# Side-chain replacements in a minibinder against the protease Prp

The target was the ribosomal processing cysteine protease Prp from a Vulcanimicrobiota bacterium: MLAVTLYCDARNRIAAIAARGHADFAERGQDIVCAGVSAILQAARLGLEEHAGVTLDVAQRPGSMTLRWPASVRDAEGVRAIVATAALAIEAIARRFPNHVQLHRRPISAKGGKRRGKTGIKLGKR

The starting design was an 88-residue minibinder: DLEILRKLLELHANSKDPEARRLGADALGEIIEDAKEPSEESRNEIKDAIYSLIDFAIILDPNAEEELDVSNEEIDKIADELLKELSQ

Modelled complex:
Amino acid sequence: MLAVTLYCDARNRIAAIAARGHADFAERGQDIVCAGVSAILQAARLGLEEHAGVTLDVAQRPGSMTLRWPASVRDAEGVRAIVATAALAIEAIARRFPNHVQLHRRPISAKGGKRRGKTGIKLGKR
Amino acid sequence: DLEILRKLLELHANSKDPEARRLGADALGEIIEDAKEPSEESRNEIKDAIYSLIDFAIILDPNAEEELDVSNEEIDKIADELLKELSQ
Repeated sequence: MLAVTLYCDARNRIAAIAARGHADFAERGQDIVCAGVSAILQAARLGLEEHAGVTLDVAQRPGSMTLRWPASVRDAEGVRAIVATAALAIEAIARRFPNHVQLHRRPISAKGGKRRGKTGIKLGKR
Repeated sequence: DLEILRKLLELHANSKDPEARRLGADALGEIIEDAKEPSEESRNEIKDAIYSLIDFAIILDPNAEEELDVSNEEIDKIADELLKELSQ
């Protein structure tokens, strides 16, 4: 199972993307589902760094990857477009291969059990 | 048994990044609140909070691979223990 999570800040802007695990669709080097998700994430990283000029917090290890960008750039149209495109592409893969890829959307931990100003901008629960 | 969770929370709490410290505190608060009333939903929320600590921990300590390589089975065990220890 490859789990991809979109982390939203308190203003419901996507602030980070994290991927964990493996799709387990096929053996290493033959897993086109895992390769597809990985290519989308690398394209998003490249677009954020090279096209939108964002300095990312990046960590990548076997079986995990986290990209994070600062609040100052989260409203930029180029950043939103790159991230929205990656999310739509991963969602399409997850819909087709639900036993191998899941896409989640979560707040960065502003839940706290209490609600205040909860608006209807909630994507990808779980 | 809860050693992995303690290490994750300490990593966030000791970070020079105030966002990391806030994430750690909010995750702990969510875990405690959700553990009070066990259900399938609260179990999943606890697991999600632990996953968020892990997802961001690799940015905070790029060299702590072994300490941050937590399996899904280990997270399941941690969530089950938290529900057992903190529920009424």

The site lay mainly on the target's β-strands, where Y7, A16, A18, A59 and T66 offered a packing surface among the basic residues R20, R61, R68 and R106. The binder laid helix 3 against these strands, while helix 2 reached target R74 and I108.

All structures and binding outcomes here were computed, and only experiments could confirm them. Each mutant was made from and compared with the current lead, initially the starting design.

## Y51A and D55E

The helix 3 pair Y51A and D55E was strongly disfavored by the calculation. Binder Y51 had rested against target R20. Binder D55 had formed a salt bridge with that arginine, touched target A18, and hydrogen-bonded to target Y7 and the T66 backbone. The mutant could not be placed reliably. Losing the ring, lengthening the acid, or both may have been responsible.

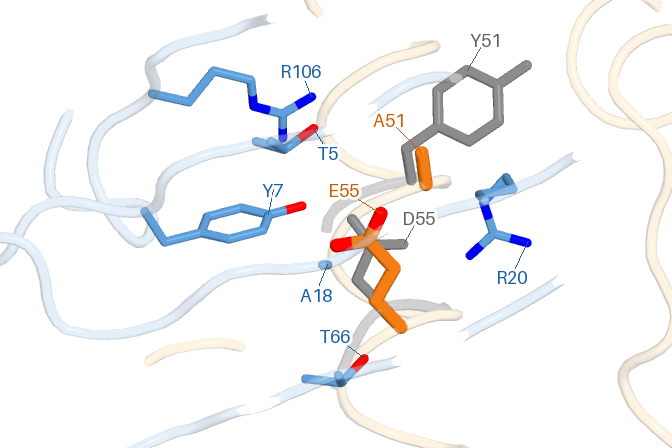
Y51A and D55E laid onto the earlier pose near target Y7, R20 and T66, with old side chains gray, new ones orange and target residues blue. In every panel, a dashed line is a polar contact in that particular model; some don't hold up in repeat predictions, and the text doesn't count them.

## D55F

With D55F alone, the modelled interface deteriorated severely, and no dependable pose remained. Phenylalanine has neither the charge to pair with target R20 nor the oxygens to accept hydrogen bonds, so the polar network around binder D55 probably served as an anchor.

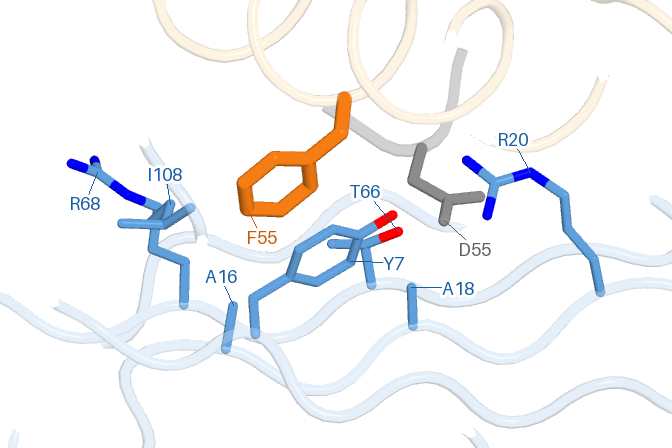
D55F beside target Y7, A18, R20 and T66.

## A64P

A64P, in the loop after helix 3, left predicted binding about the same. The alanine had made no lasting contact, whereas the proline leaned against target R61, as binder I58 now did too. This extra packing brought no evident benefit, and the replacement was not kept.

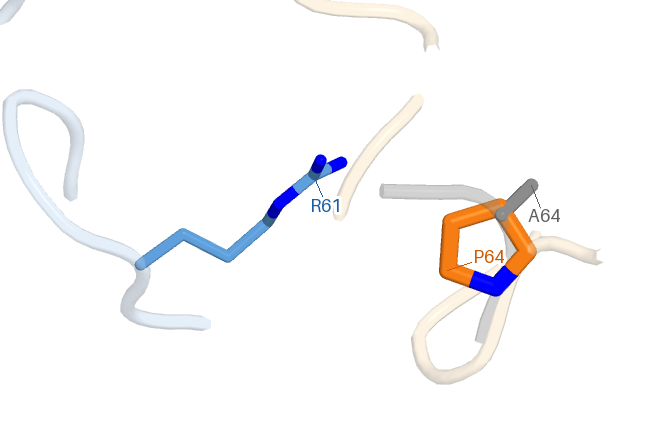
A64P beside target R61.

## L23I and N72F

The calculation was indifferent to L23I in helix 2 combined with N72F in helix 4. Binder L23 had packed against target I108, while the isoleucine only grazed it and target R68. The phenylalanine reached target M1 and A3 from a previously unengaged position, and binder E19 gained a salt bridge to target R68. Gains and losses may have cancelled, and the current lead stayed.

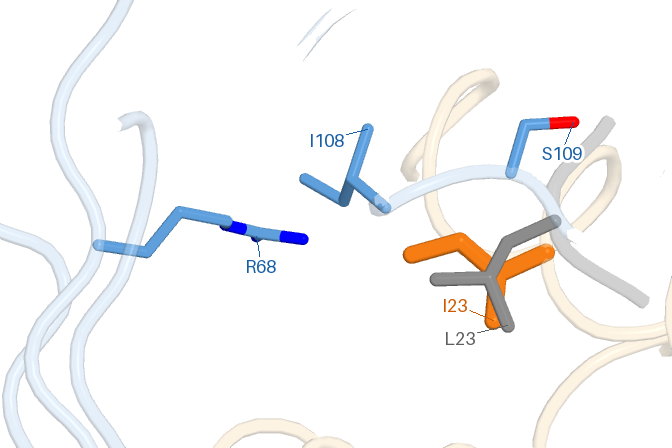
L23I near target R68, I108 and S109.

## L23I

On its own, L23I was predicted to bind about as tightly as the current lead. Isoleucine retained the contact with target I108, and a shift in pose brought binder I58 against target Q60, R61 and S64. Either aliphatic isomer seemed acceptable, and leucine remained.

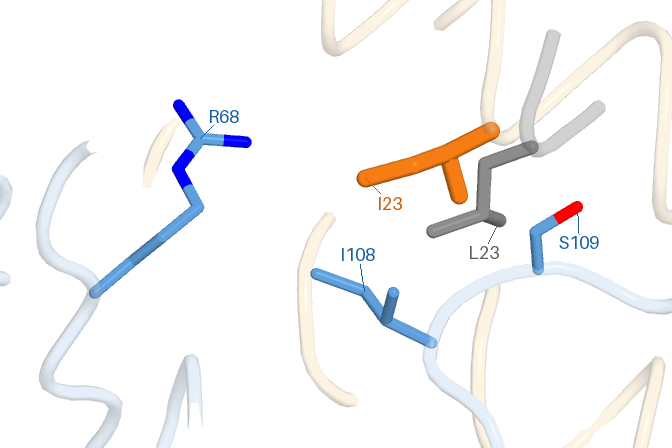
The single replacement L23I with target R68, I108 and S109.

## E33T and S52Y

Together, E33T and S52Y made the design much less likely to bind, by the model. Binder E33 in helix 2 had no regular target partner, while S52 in helix 3 sat against target Y7. The mutant found no convincing placement. Crowding by the bulky new tyrosine was a plausible cause, although neither replacement was tested alone.

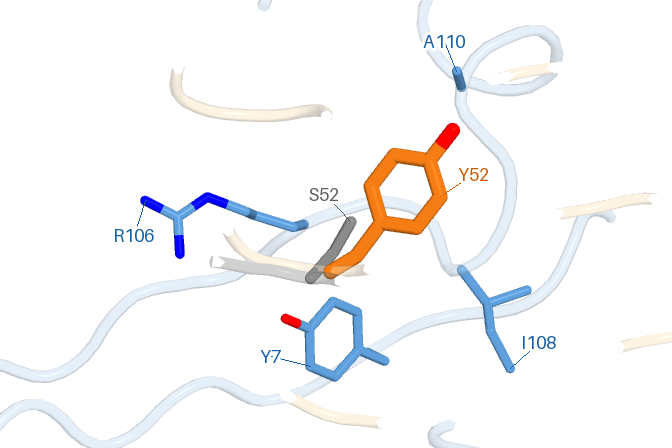
S52Y near target Y7, R106 and I108.

## L28Y and I58T

With L28Y and I58T, the modelled interface improved, and this mutant became the current lead. Binder position 28 in helix 2 made no persistent target contact before or after. In helix 3, I58 had touched target A59, M65 and T66, whereas the smaller threonine kept only A59. These contacts did not explain the gain, and neither replacement could be credited separately.

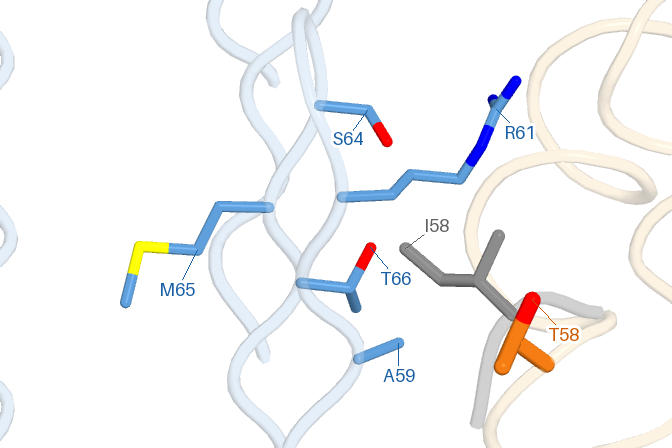
I58T beside target A59, M65 and T66.

## L23I and D34A

The mutant carrying L23I and D34A, both in helix 2, was predicted to bind more weakly and was set aside. Isoleucine still met target I108, but alanine removed the salt bridge from binder D34 to target K122. The pose moved, and binder I59 lost target A59. Since L23I had been neutral in the starting design, the missing acid was the likelier cause.

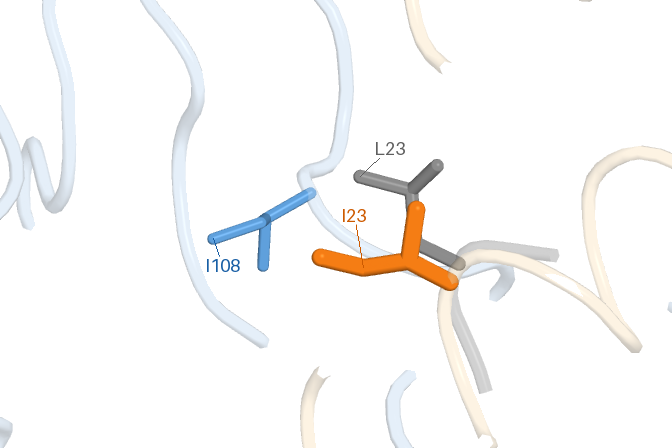
L23I beside target I108.

## Y51R

Y51R was disfavored by the calculation and was not retained. The tyrosine had lain against target R20, but the arginine met target A3 instead, in an altered pose that separated binder I59 from target A59. An aromatic ring can pack along an arginine, whereas another positive charge would probably be repelled.

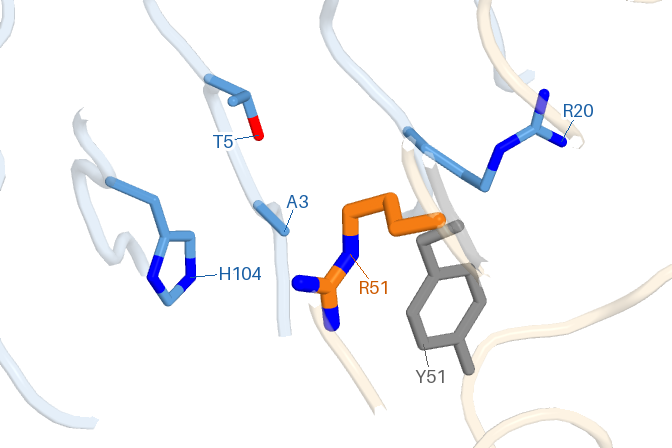
Y51R with target A3, T5 and R20.

## E30K

The charge reversal E30K in helix 2 was predicted to bind far more weakly. Binder E30 had formed a salt bridge with target R106, and the lysine found no stable partner. The binder shifted so that its D48 paired with R106, while its S52 and I59 lost packing contacts. The new bridge apparently could not compensate, and glutamate stayed.

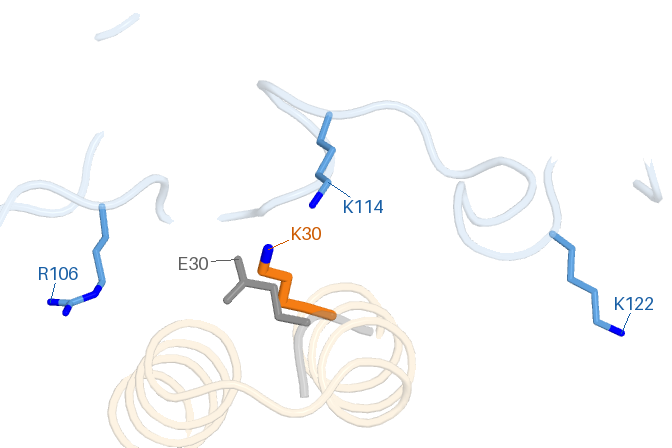
E30K near target R106, K114 and K122.

## E19Y and D55N

Combining E19Y with D55N made binding far less likely, by the model. Binder E19 in helix 2 had paired with target R74 and touched I108, while binder D55 had paired with target R20. With both charges gone, the mutant had no reliable pose and was dropped. Asparagine nearly matches aspartate in shape, but the accompanying replacement prevented a clean test of charge at position 55.

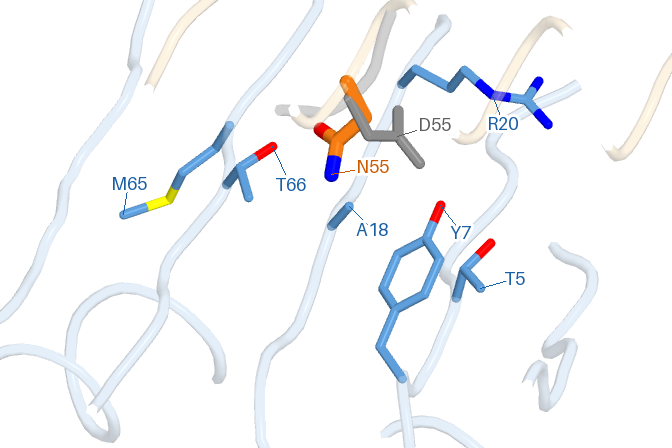
D55N laid onto the earlier pose, with target Y7, A18, R20 and T66.

## Y51F

Y51F was neither favored nor disfavored by the calculation. Phenylalanine preserved the packing against target R20, and binder F56 gained contact with target I108. Taken with Y51R, this suggested that the ring mattered more than its hydroxyl. The current lead kept tyrosine.

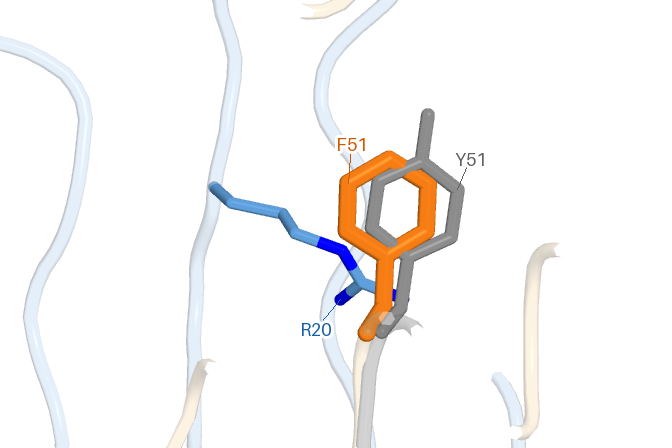
Y51F beside target R20.

## E19V and L68E

The modelled interface deteriorated sharply with E19V and L68E, and neither was carried forward. Valine removed the acid that had paired with target R74. Binder L68, in a loop, had packed against target R61 and shared a backbone hydrogen bond with it. No trustworthy pose emerged, so the damage could have arisen at either position or both.

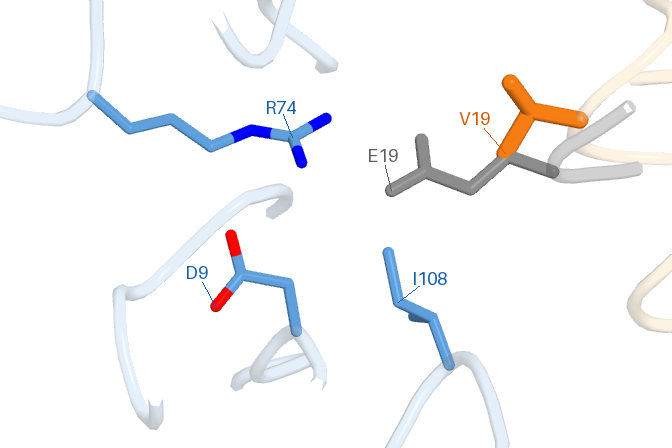
E19V laid onto the earlier pose, near target D9, R74 and I108.

## E30L and F56S

E30L with F56S was heavily disfavored by the calculation, leaving the current lead unchanged. Leucine could not reproduce the salt bridge to target R106, and serine lacked the helix 3 ring that had covered target Y7, A16, T66 and R68. The mutant's placement was uncertain, and both losses may have contributed.

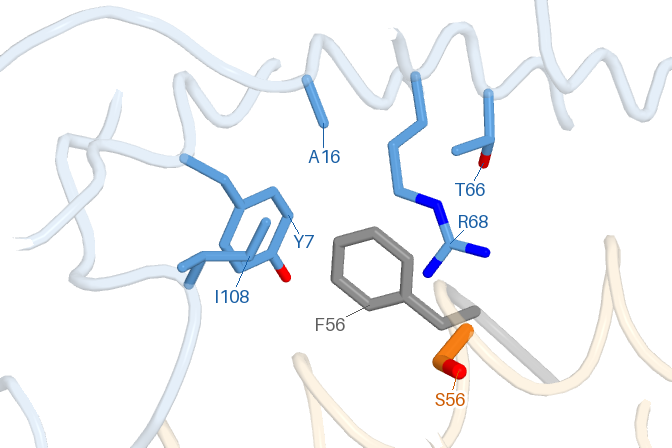
F56S among target Y7, A16, T66 and R68.

## F56W

F56W was predicted to bind more tightly and became the current lead. Tryptophan kept the contacts with target Y7 and R68, exchanging A16 and T66 for I108. Binder L23 now reached target Y7, and binder E19 gained a salt bridge to target R68, though it also approached the like charge of target D9. The larger ring seemed to join helices 2 and 3 into a more continuous binding surface.

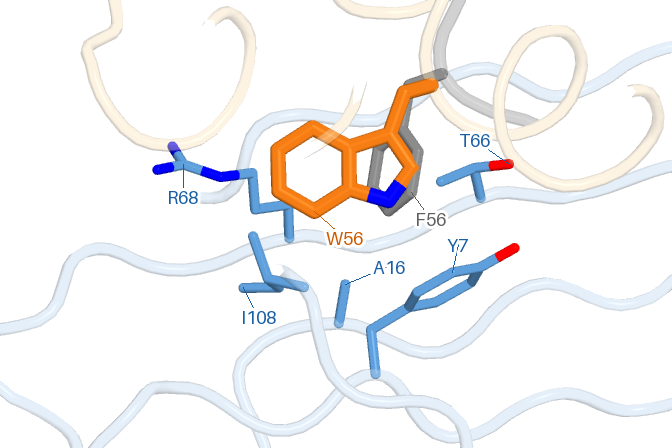
F56W among target Y7, A16, T66, R68 and I108.

## R22D and T58F

The calculation favored R22D with T58F, and both were carried forward. Binder position 22 in helix 2 touched target S109 before and after. Binder T58 had only brushed target A59 and T66, whereas phenylalanine packed against target R61, which binder E65 ceased to do. An acid may have suited the basic surroundings, and a ring the arginine, but their contributions were not separated.

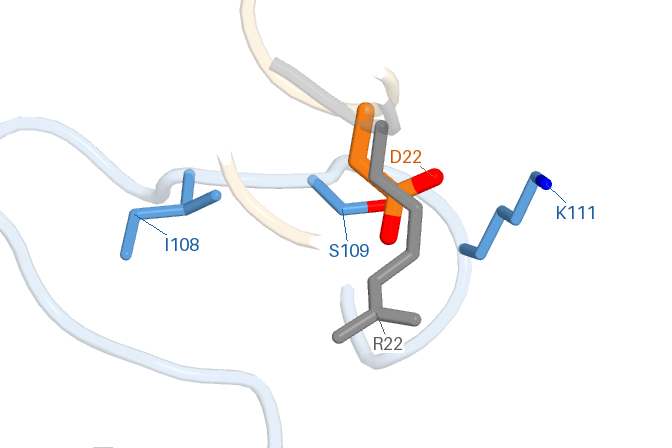
R22D near target I108, S109 and K111.

## The resulting design

The best design overall carried R22D, L28Y, F56W and I58F, the last by way of threonine. It had a confidently modelled interface and was predicted to bind far more tightly than the start.

Its sequence was: DLEILRKLLELHANSKDPEARDLGADAYGEIIEDAKEPSEESRNEIKDAIYSLIDWAFILDPNAEEELDVSNEEIDKIADELLKELSQ

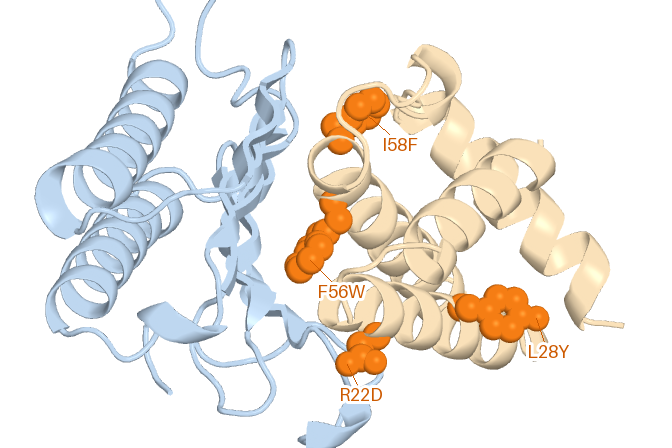
The whole final complex, with the target pale blue, the binder pale orange and side chains that differ from the start as orange spheres.

## What this target wanted from a binder

The predictions favored a helix 3 combining a polar anchor with aromatic packing. Binder D55 engaged target Y7, R20 and T66, and every mutant that replaced it fared far worse. Position 51 accepted tyrosine or phenylalanine against target R20, and position 56 preferred tryptophan to phenylalanine. Small S52 and aliphatic I59 filled out this binder face, along with F58, which was favored only in a joint test with D22.

Around that core, the predictions favored acids facing the target's arginines. The clearest case was binder E30 opposite target R106, while support for binder E19 opposite target R68 and R74 came from contacts and double mutants. They argued against positive charge at binder positions 30 and 51 and a hydrophobic ring at 55. On the less direct evidence of paired replacements, they also discouraged bulk at 52, a small polar residue at 56, and removal of the acids at 19 and 34.